# Changing a minibinder against a Chloroflexota nucleotidyltransferase

The target is a nucleotidyltransferase family protein from a Chloroflexota bacterium.

Target sequence: MTEDAAGVFDPIAIIRVLNEHRVRFVVIGGIAAGVQGAMWLTTDLDLVYARDRQDLTHLAAALAALDAEPIGLPSGVTVKLDERSLASGSVWTLKTRFGRLDLLDEPAPGLTYTSLAASARTIHGSATYPVASVDHLIAMNRTAGRPKDAGHLELLERVAQELRRDPPDERGD

Starting binder: SMIESLTKDFFKFLKENIEEMIEEAKEAIKKGSKEEFEKVVKKYTQIIINNTKLLIHNLEIALQEQ

Here is the predicted structure of the unmutated complex.
Amino acid sequence: MTEDAAGVFDPIAIIRVLNEHRVRFVVIGGIAAGVQGAMWLTTDLDLVYARDRQDLTHLAAALAALDAEPIGLPSGVTVKLDERSLASGSVWTLKTRFGRLDLLDEPAPGLTYTSLAASARTIHGSATYPVASVDHLIAMNRTAGRPKDAGHLELLERVAQELRRDPPDERGD
Amino acid sequence: SMIESLTKDFFKFLKENIEEMIEEAKEAIKKGSKEEFEKVVKKYTQIIINNTKLLIHNLEIALQEQ
Repeated sequence: MTEDAAGVFDPIAIIRVLNEHRVRFVVIGGIAAGVQGAMWLTTDLDLVYARDRQDLTHLAAALAALDAEPIGLPSGVTVKLDERSLASGSVWTLKTRFGRLDLLDEPAPGLTYTSLAASARTIHGSATYPVASVDHLIAMNRTAGRPKDAGHLELLERVAQELRRDPPDERGD
Repeated sequence: SMIESLTKDFFKFLKENIEEMIEEAKEAIKKGSKEEFEKVVKKYTQIIINNTKLLIHNLEIALQEQ
């Protein structure tokens, strides 16, 4: 059984566990982009988490409930996903019982939980969760610099152009 | 509209995913590896299933704006 061949990926189930444990976060990456209207094929859930002591305690409990384990550690190295580790780490690539989860501190300069949350769009429905603004998603994709990011950036910029032409709240006024 | 964009983008990437699967499956056939062929099909099938669920989720959100 390999992660890329057999893995169930249920990001809504991950989000529900995070919410049950009162974790504060903002969804980024492909899941957030799709919600904003720029969809590409996605195999993990990416998020930026709040890093106050209480938040890290809640996150550690949520990760335990998800059976989360880091991926790609050197042989013989173990890292516990506890408050102390989560406070010091900047990127965590994890497998969980509901699929792949990436936790980030600062995916682009100045874009931490606090700045992302200030402009986040809250989704309501089968789960409630905040997603990063399109402008923030663009900034992250420019910083990432991977070859596939150029195509993703094009989709995001198309969505941003549409929002400037027809902003949602103008029609409600 | 967001619904049109989501649907068009999804089918574009779905087509690319199927094309990649076909190329990888051809390589498994050249090697005579039934095991590799089955891994390829399973891998791409799971990607399609998971992302179809994401498409449905995103469309449901878009329809709530109606």

Every structure and outcome here comes from prediction rather than from measurement.

## Step 1: N51S/E65D

Q: What happens when N51S/E65D shortens two side chains on the binder's second helix?

A: The variant ranks worse than the start. N51 rests against target L41 and hydrogen-bonds to the target backbone at T42; serine loses that bond and only grazes M39 and L41. D65 keeps the salt bridge to target R121, so the shorter reach at 51 is the likelier cause.

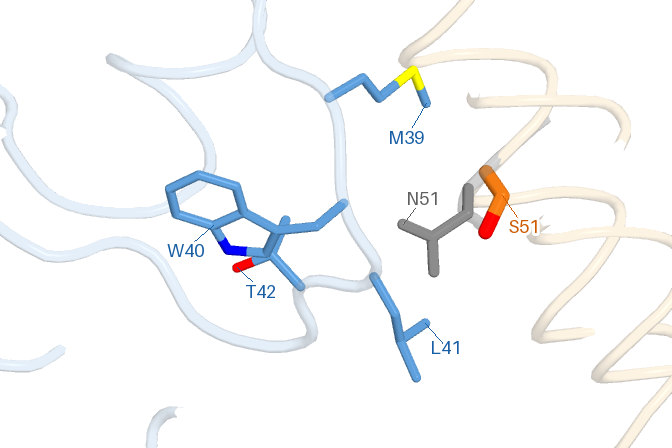
N51S beside target M39, W40, L41 and T42, with the old side chain gray, the new one orange and target residues blue. The close-ups each come from a single predicted structure, whose polar contacts are dashed; the text counts only contacts that most of the models share.

## Step 2: I47E/E65I

Q: How does I47E/E65I, removing one glutamate and adding another, fare?

A: It is predicted to be tolerated, without gain, so the starting design stays. Position 47 goes from brushing target L41 to leaning on T43. I65 replaces the salt bridge to target R121 with nonpolar contact, suggesting that the bridge is dispensable.

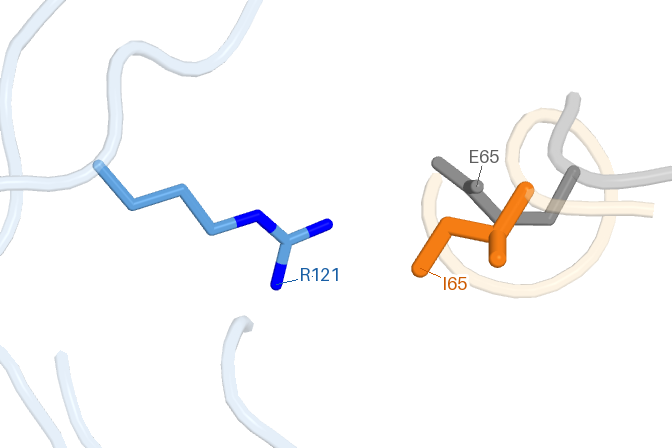
E65I beside target R121.

## Step 3: L54K/Q64I

Q: What does L54K/Q64I do on the second helix?

A: The calculation strongly disfavors it and finds no reliable binding arrangement. L54 had lain against target I31, whereas Q64 hardly reached target H124. Putting a charge against a hydrophobic surface is the more plausible problem.

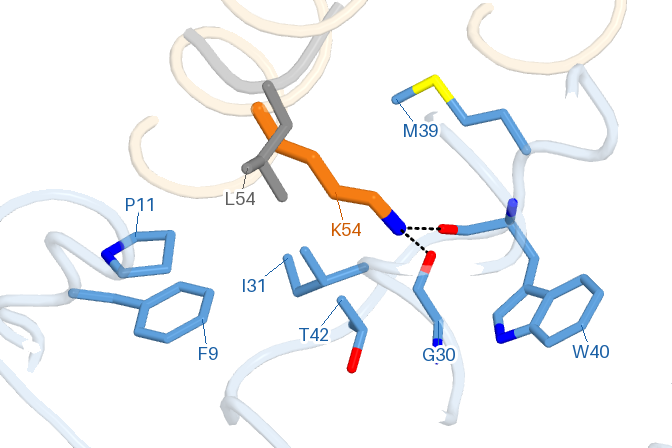
L54K with target residues including F9, I31 and M39.

## Step 4: S5V/Q46R

Q: How does S5V/Q46R, with a change on each helix, compare?

A: It ranks worse. Valine, like serine, only skims target G37 and R158. R46 sits closer to target A6 and G7 than glutamine did, and hydrogen-bonds to the A6 backbone. These added contacts do not explain the decline.

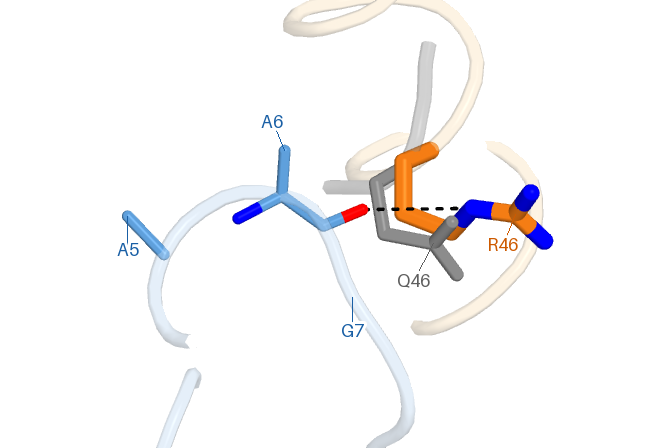
Q46R beside target A5, A6 and G7.

## Step 5: L6R/K42A

Q: What follows when L6R/K42A adds one positive charge and removes another?

A: The pair is predicted to impair binding. R6 still meets target G37, but the binder's M2 loses its contact there; position 42 makes no lasting contact either way. Leucine may suit the exposed backbone of a glycine better than a long, charged side chain does.

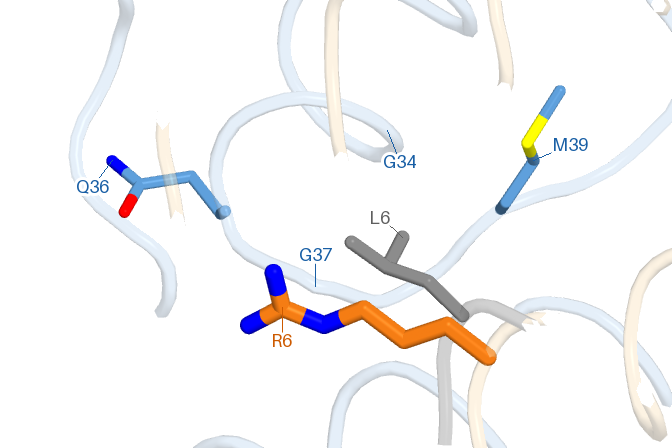
L6R with target G34, Q36, G37 and M39.

## Step 6: N50F/I61R

Q: What comes of the larger side chains in N50F/I61R?

A: They are predicted to be very damaging. F50 extends the old contact with target F9 to P11, I12 and I31, but R61 gives up isoleucine's hold on target V35 and I123 and approaches the positive R121. The binder shifts, gaining some contacts while losing others with target G37, L41 and L155. Crowding, repulsion or both could be responsible.

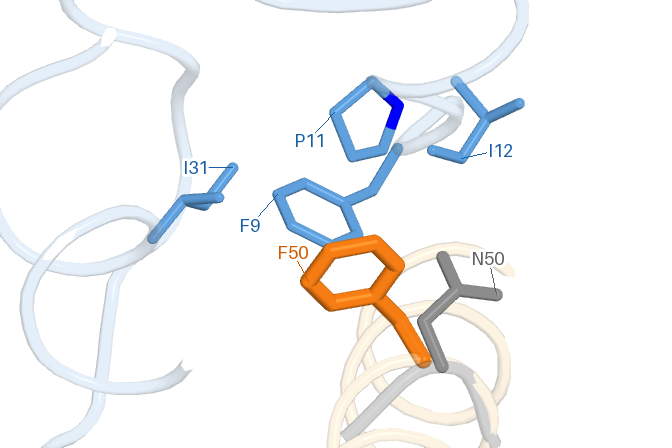
N50F near target F9, P11, I12 and I31, with the old binder laid onto the new pose.

## Step 7: L54F/H57E/I61F/E65P

Q: How does the second helix respond to L54F/H57E/I61F/E65P?

A: The design ranks far worse, and its placement becomes uncertain. The changes enlarge the side chains that met target I31, V35 and I123, replace the histidine hydrogen-bonded to target Y129, and put proline opposite R121. No single cause can be separated out.

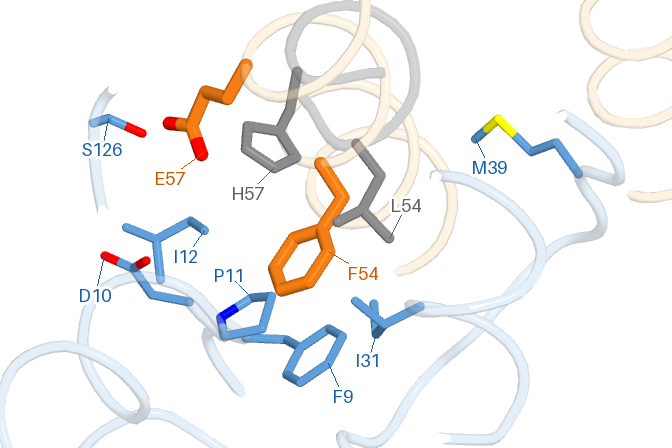
L54F/H57E near target F9, I12 and I31, with the variant laid onto the earlier design's pose.

## Step 8: F10A/N51P

Q: What is the effect of F10A/N51P, one change in each helix?

A: Predicted binding is severely impaired, with no dependable model of the complex. Alanine removes the ring that covered target M39 and L41. Proline cannot supply asparagine's hydrogen bond to target T42 and tends to break helices. Both probably weaken the grip on this target loop.

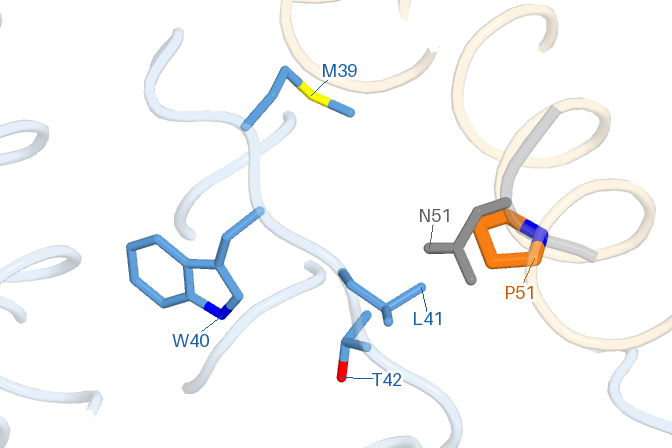
N51P beside target M39, W40, L41 and T42.

## Step 9: K42E/N51Q

Q: Where does K42E/N51Q leave the design?

A: It ranks about level, and the start remains the best design so far. Binder position 42 stays out of contact. The longer Q51 keeps the links to target L41 and T42, touches M39 and adds a hydrogen bond to the W40 backbone. Meanwhile the binder's F10 loses target M39, and F13 loses W40 and L155, perhaps offsetting the gains.

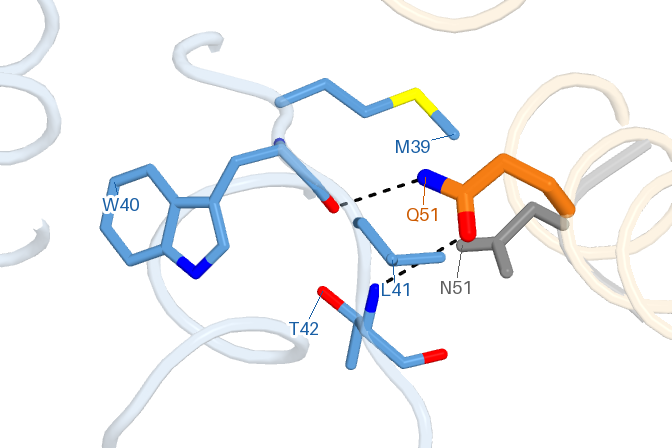
N51Q against the target loop from M39 to T42.

## Step 10: S1M/F13K/N51Q/E65R

Q: What does the calculation make of S1M/F13K/N51Q/E65R?

A: It strongly disfavors the combination. K13 retains target L41 but loses phenylalanine's contacts with W40 and L155, while R65 sets a positive charge beside target R121. Binder M1 merely grazes target E162, and Q51 preserves asparagine's contacts, so the new charges are the main suspects.

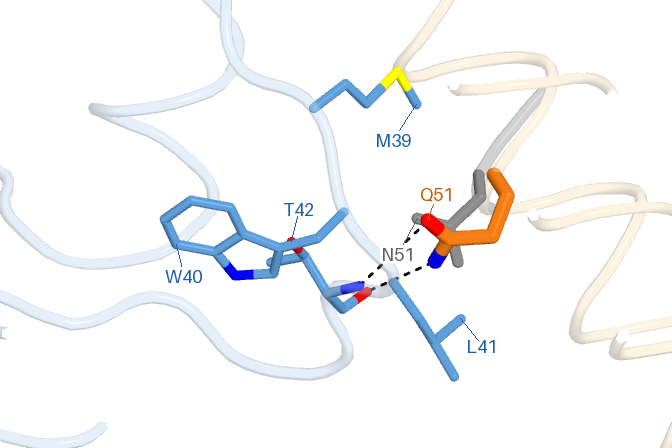
N51Q with target M39, W40, L41 and T42.

## Step 11: N17S/L54A

Q: What happens when N17S/L54A trims a side chain on each helix?

A: The result ranks much worse. S17 scarcely reaches target L41, on which asparagine rested. A54 loses target I31 and only brushes M39. Both probably leave hydrophobic target surface poorly covered.

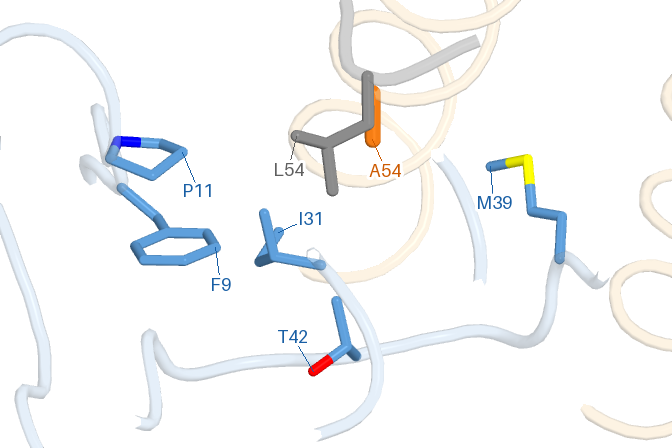
L54A with target residues including F9, I31 and M39.

## Step 12: S5N/E27K

Q: How does S5N/E27K fare on the first helix?

A: It is predicted to be advantageous and becomes the best design so far. Where serine hardly touched the target, N5 lies against R158 and hydrogen-bonds to E162. Valine, tried earlier, offered no such polar reach. Position 27 stays out of contact, so N5 is the likelier contributor, though it is not tested alone.

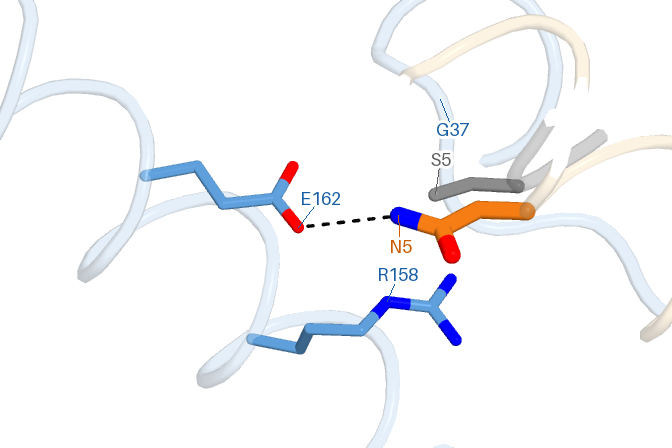
S5N beside target G37, R158 and E162.

## Step 13: D9P/F13M/L55S/Q64M

Q: With S5N/E27K in place, what does D9P/F13M/L55S/Q64M do?

A: It is predicted to be highly damaging, leaving the binder's position unresolved. Proline removes D9's salt bridge to target R158 and may distort the first helix. The ring facing target W40, L41 and L155 also goes, as does the leucine against M39. Q64 had little contact to lose, but the blame cannot be divided.

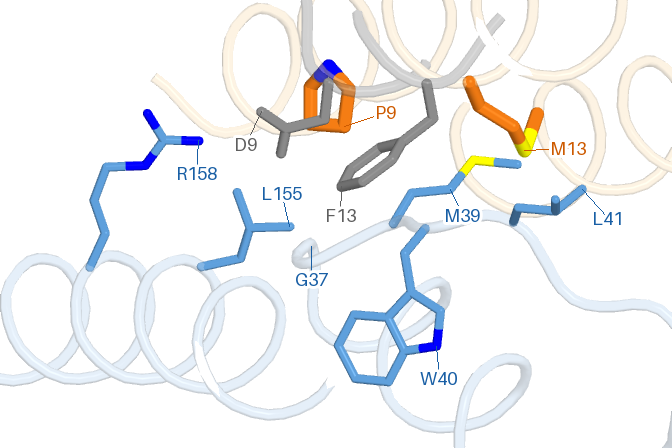
F13M/D9P near target M39, W40, L41, L155 and R158.

## Step 14: F13V/E65L

Q: How do the aliphatic replacements in F13V/E65L compare?

A: The calculation favors them, and both are carried forward. V13 keeps target W40 and L41 while releasing L155, and L65 trades the salt bridge for packing against target R121. The binder's D9 gains a hydrogen bond to the target backbone at M39. Its E16 now touches target L41, while F10, N17 and N51 draw away from that residue. A smaller side chain at 13 may let the helix settle differently against the loop.

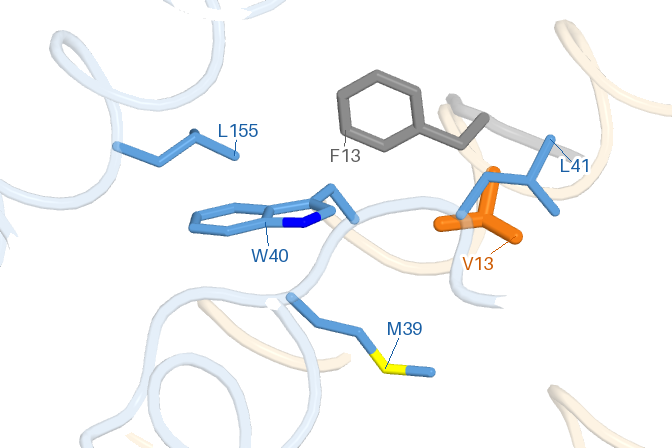
F13V beside target M39, W40, L41 and L155.

## Step 15: V13F/N51H

Q: What follows from rings at both positions in V13F/N51H?

A: The variant ranks far below the best design so far. F13 regains target L155 but loses L41. H51 meets target M39 without asparagine's bond to the T42 backbone, and the binder's F10 loses M39. Since earlier designs accommodated F13, histidine or the pairing of rings is the likelier difficulty.

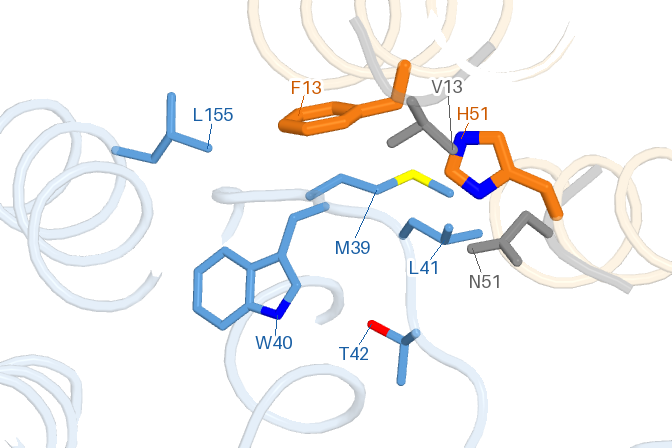
V13F/N51H with target M39, W40, L41, T42 and L155.

## Step 16: M2R/N17L/N51Q/N58F

Q: What is the outcome of M2R/N17L/N51Q/N58F?

A: The set is predicted to improve binding and is kept. F58 gives up asparagine's hydrogen bond to the target backbone at V35 but spreads across I31, G34, V35 and M39. L17 and Q51 restore contact with target L41, and Q51 keeps the bond to T42. R2 stays on target G37, although near the positive R121. Fuller hydrophobic coverage plausibly explains the gain, but no change earns the credit alone.

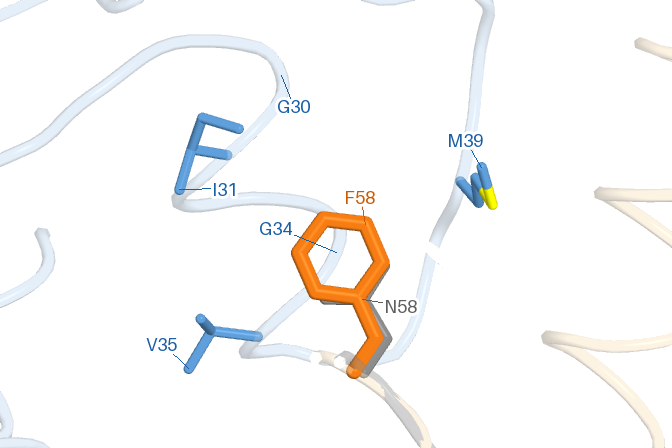
N58F with target G30, I31, G34, V35 and M39.

## Step 17: I3L/F10V/K43G/L65E

Q: How does the design respond to I3L/F10V/K43G/L65E?

A: It ranks far worse. Position 3 stays out of contact, V10 still meets target M39, and E65 restores the salt bridge to target R121. However, G43 largely loses lysine's contact with target A6 and may loosen the helix. The binder's R2 also leaves target G37, and D9 loses its bond to the M39 backbone. The bridge does not make up for the accompanying changes.

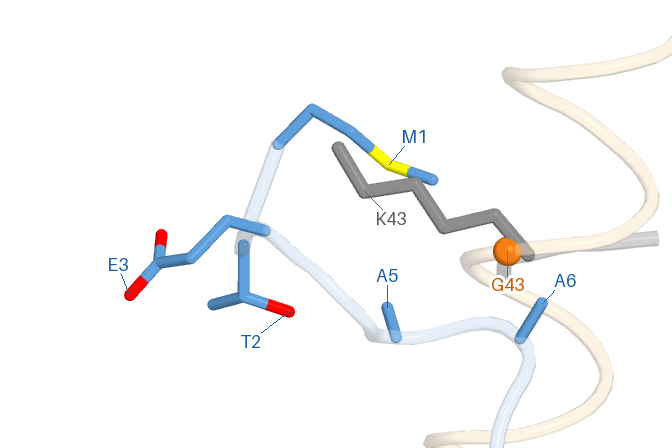
K43G near target M1, T2, E3, A5 and A6.

## What the predictions favor

The best design overall comes from step 16 and carries M2R/S5N/F13V/N17L/E27K/N51Q/N58F/E65L. It ranks far better than the start, with a confidently predicted interface.

Final binder: SRIENLTKDFFKVLKELIEEMIEEAKKAIKKGSKEEFEKVVKKYTQIIINQTKLLIHFLEIALQLQ

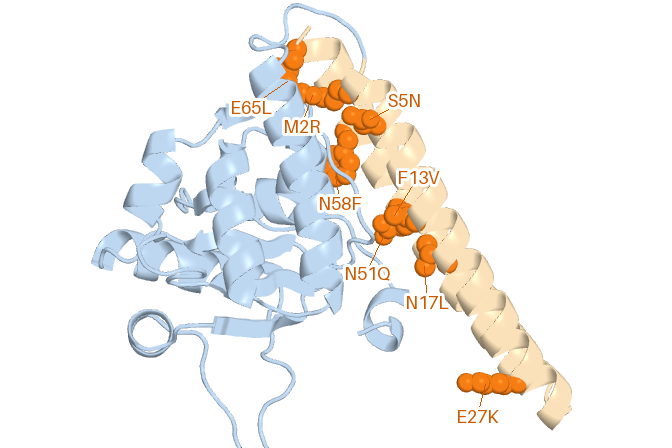
The final complex, with the target pale blue, the binder pale orange and side chains that differ from the start as orange spheres.

The predictions favor a hydrophobic center. Binder F10, V13, L17 and L55 cover the target's M39–L41 loop, while L54, F58 and I61 cover the surface formed by target F9, I31, V35 and I123. Leucine fits position 54, where every variant with a charged, smaller or aromatic replacement ranks far worse, though always alongside other changes.

Polar side chains are favored where they reach a partner: an amide at 51 for the target backbone at T42, D9 for target R158 and the M39 backbone, N5 for target E162, and H57 for target Y129. At the edges, binder L6 covers target G37, and K43, Q46, I47 and N50 line target A5–G7. Position 65 needs no salt bridge and accepts an aliphatic side chain.

The predictions argue against proline or glycine in the contacting helices, lysine on the hydrophobic face, and arginine at 61 or 65 beside target R121. Because the changes come in groups, these preferences remain inferences.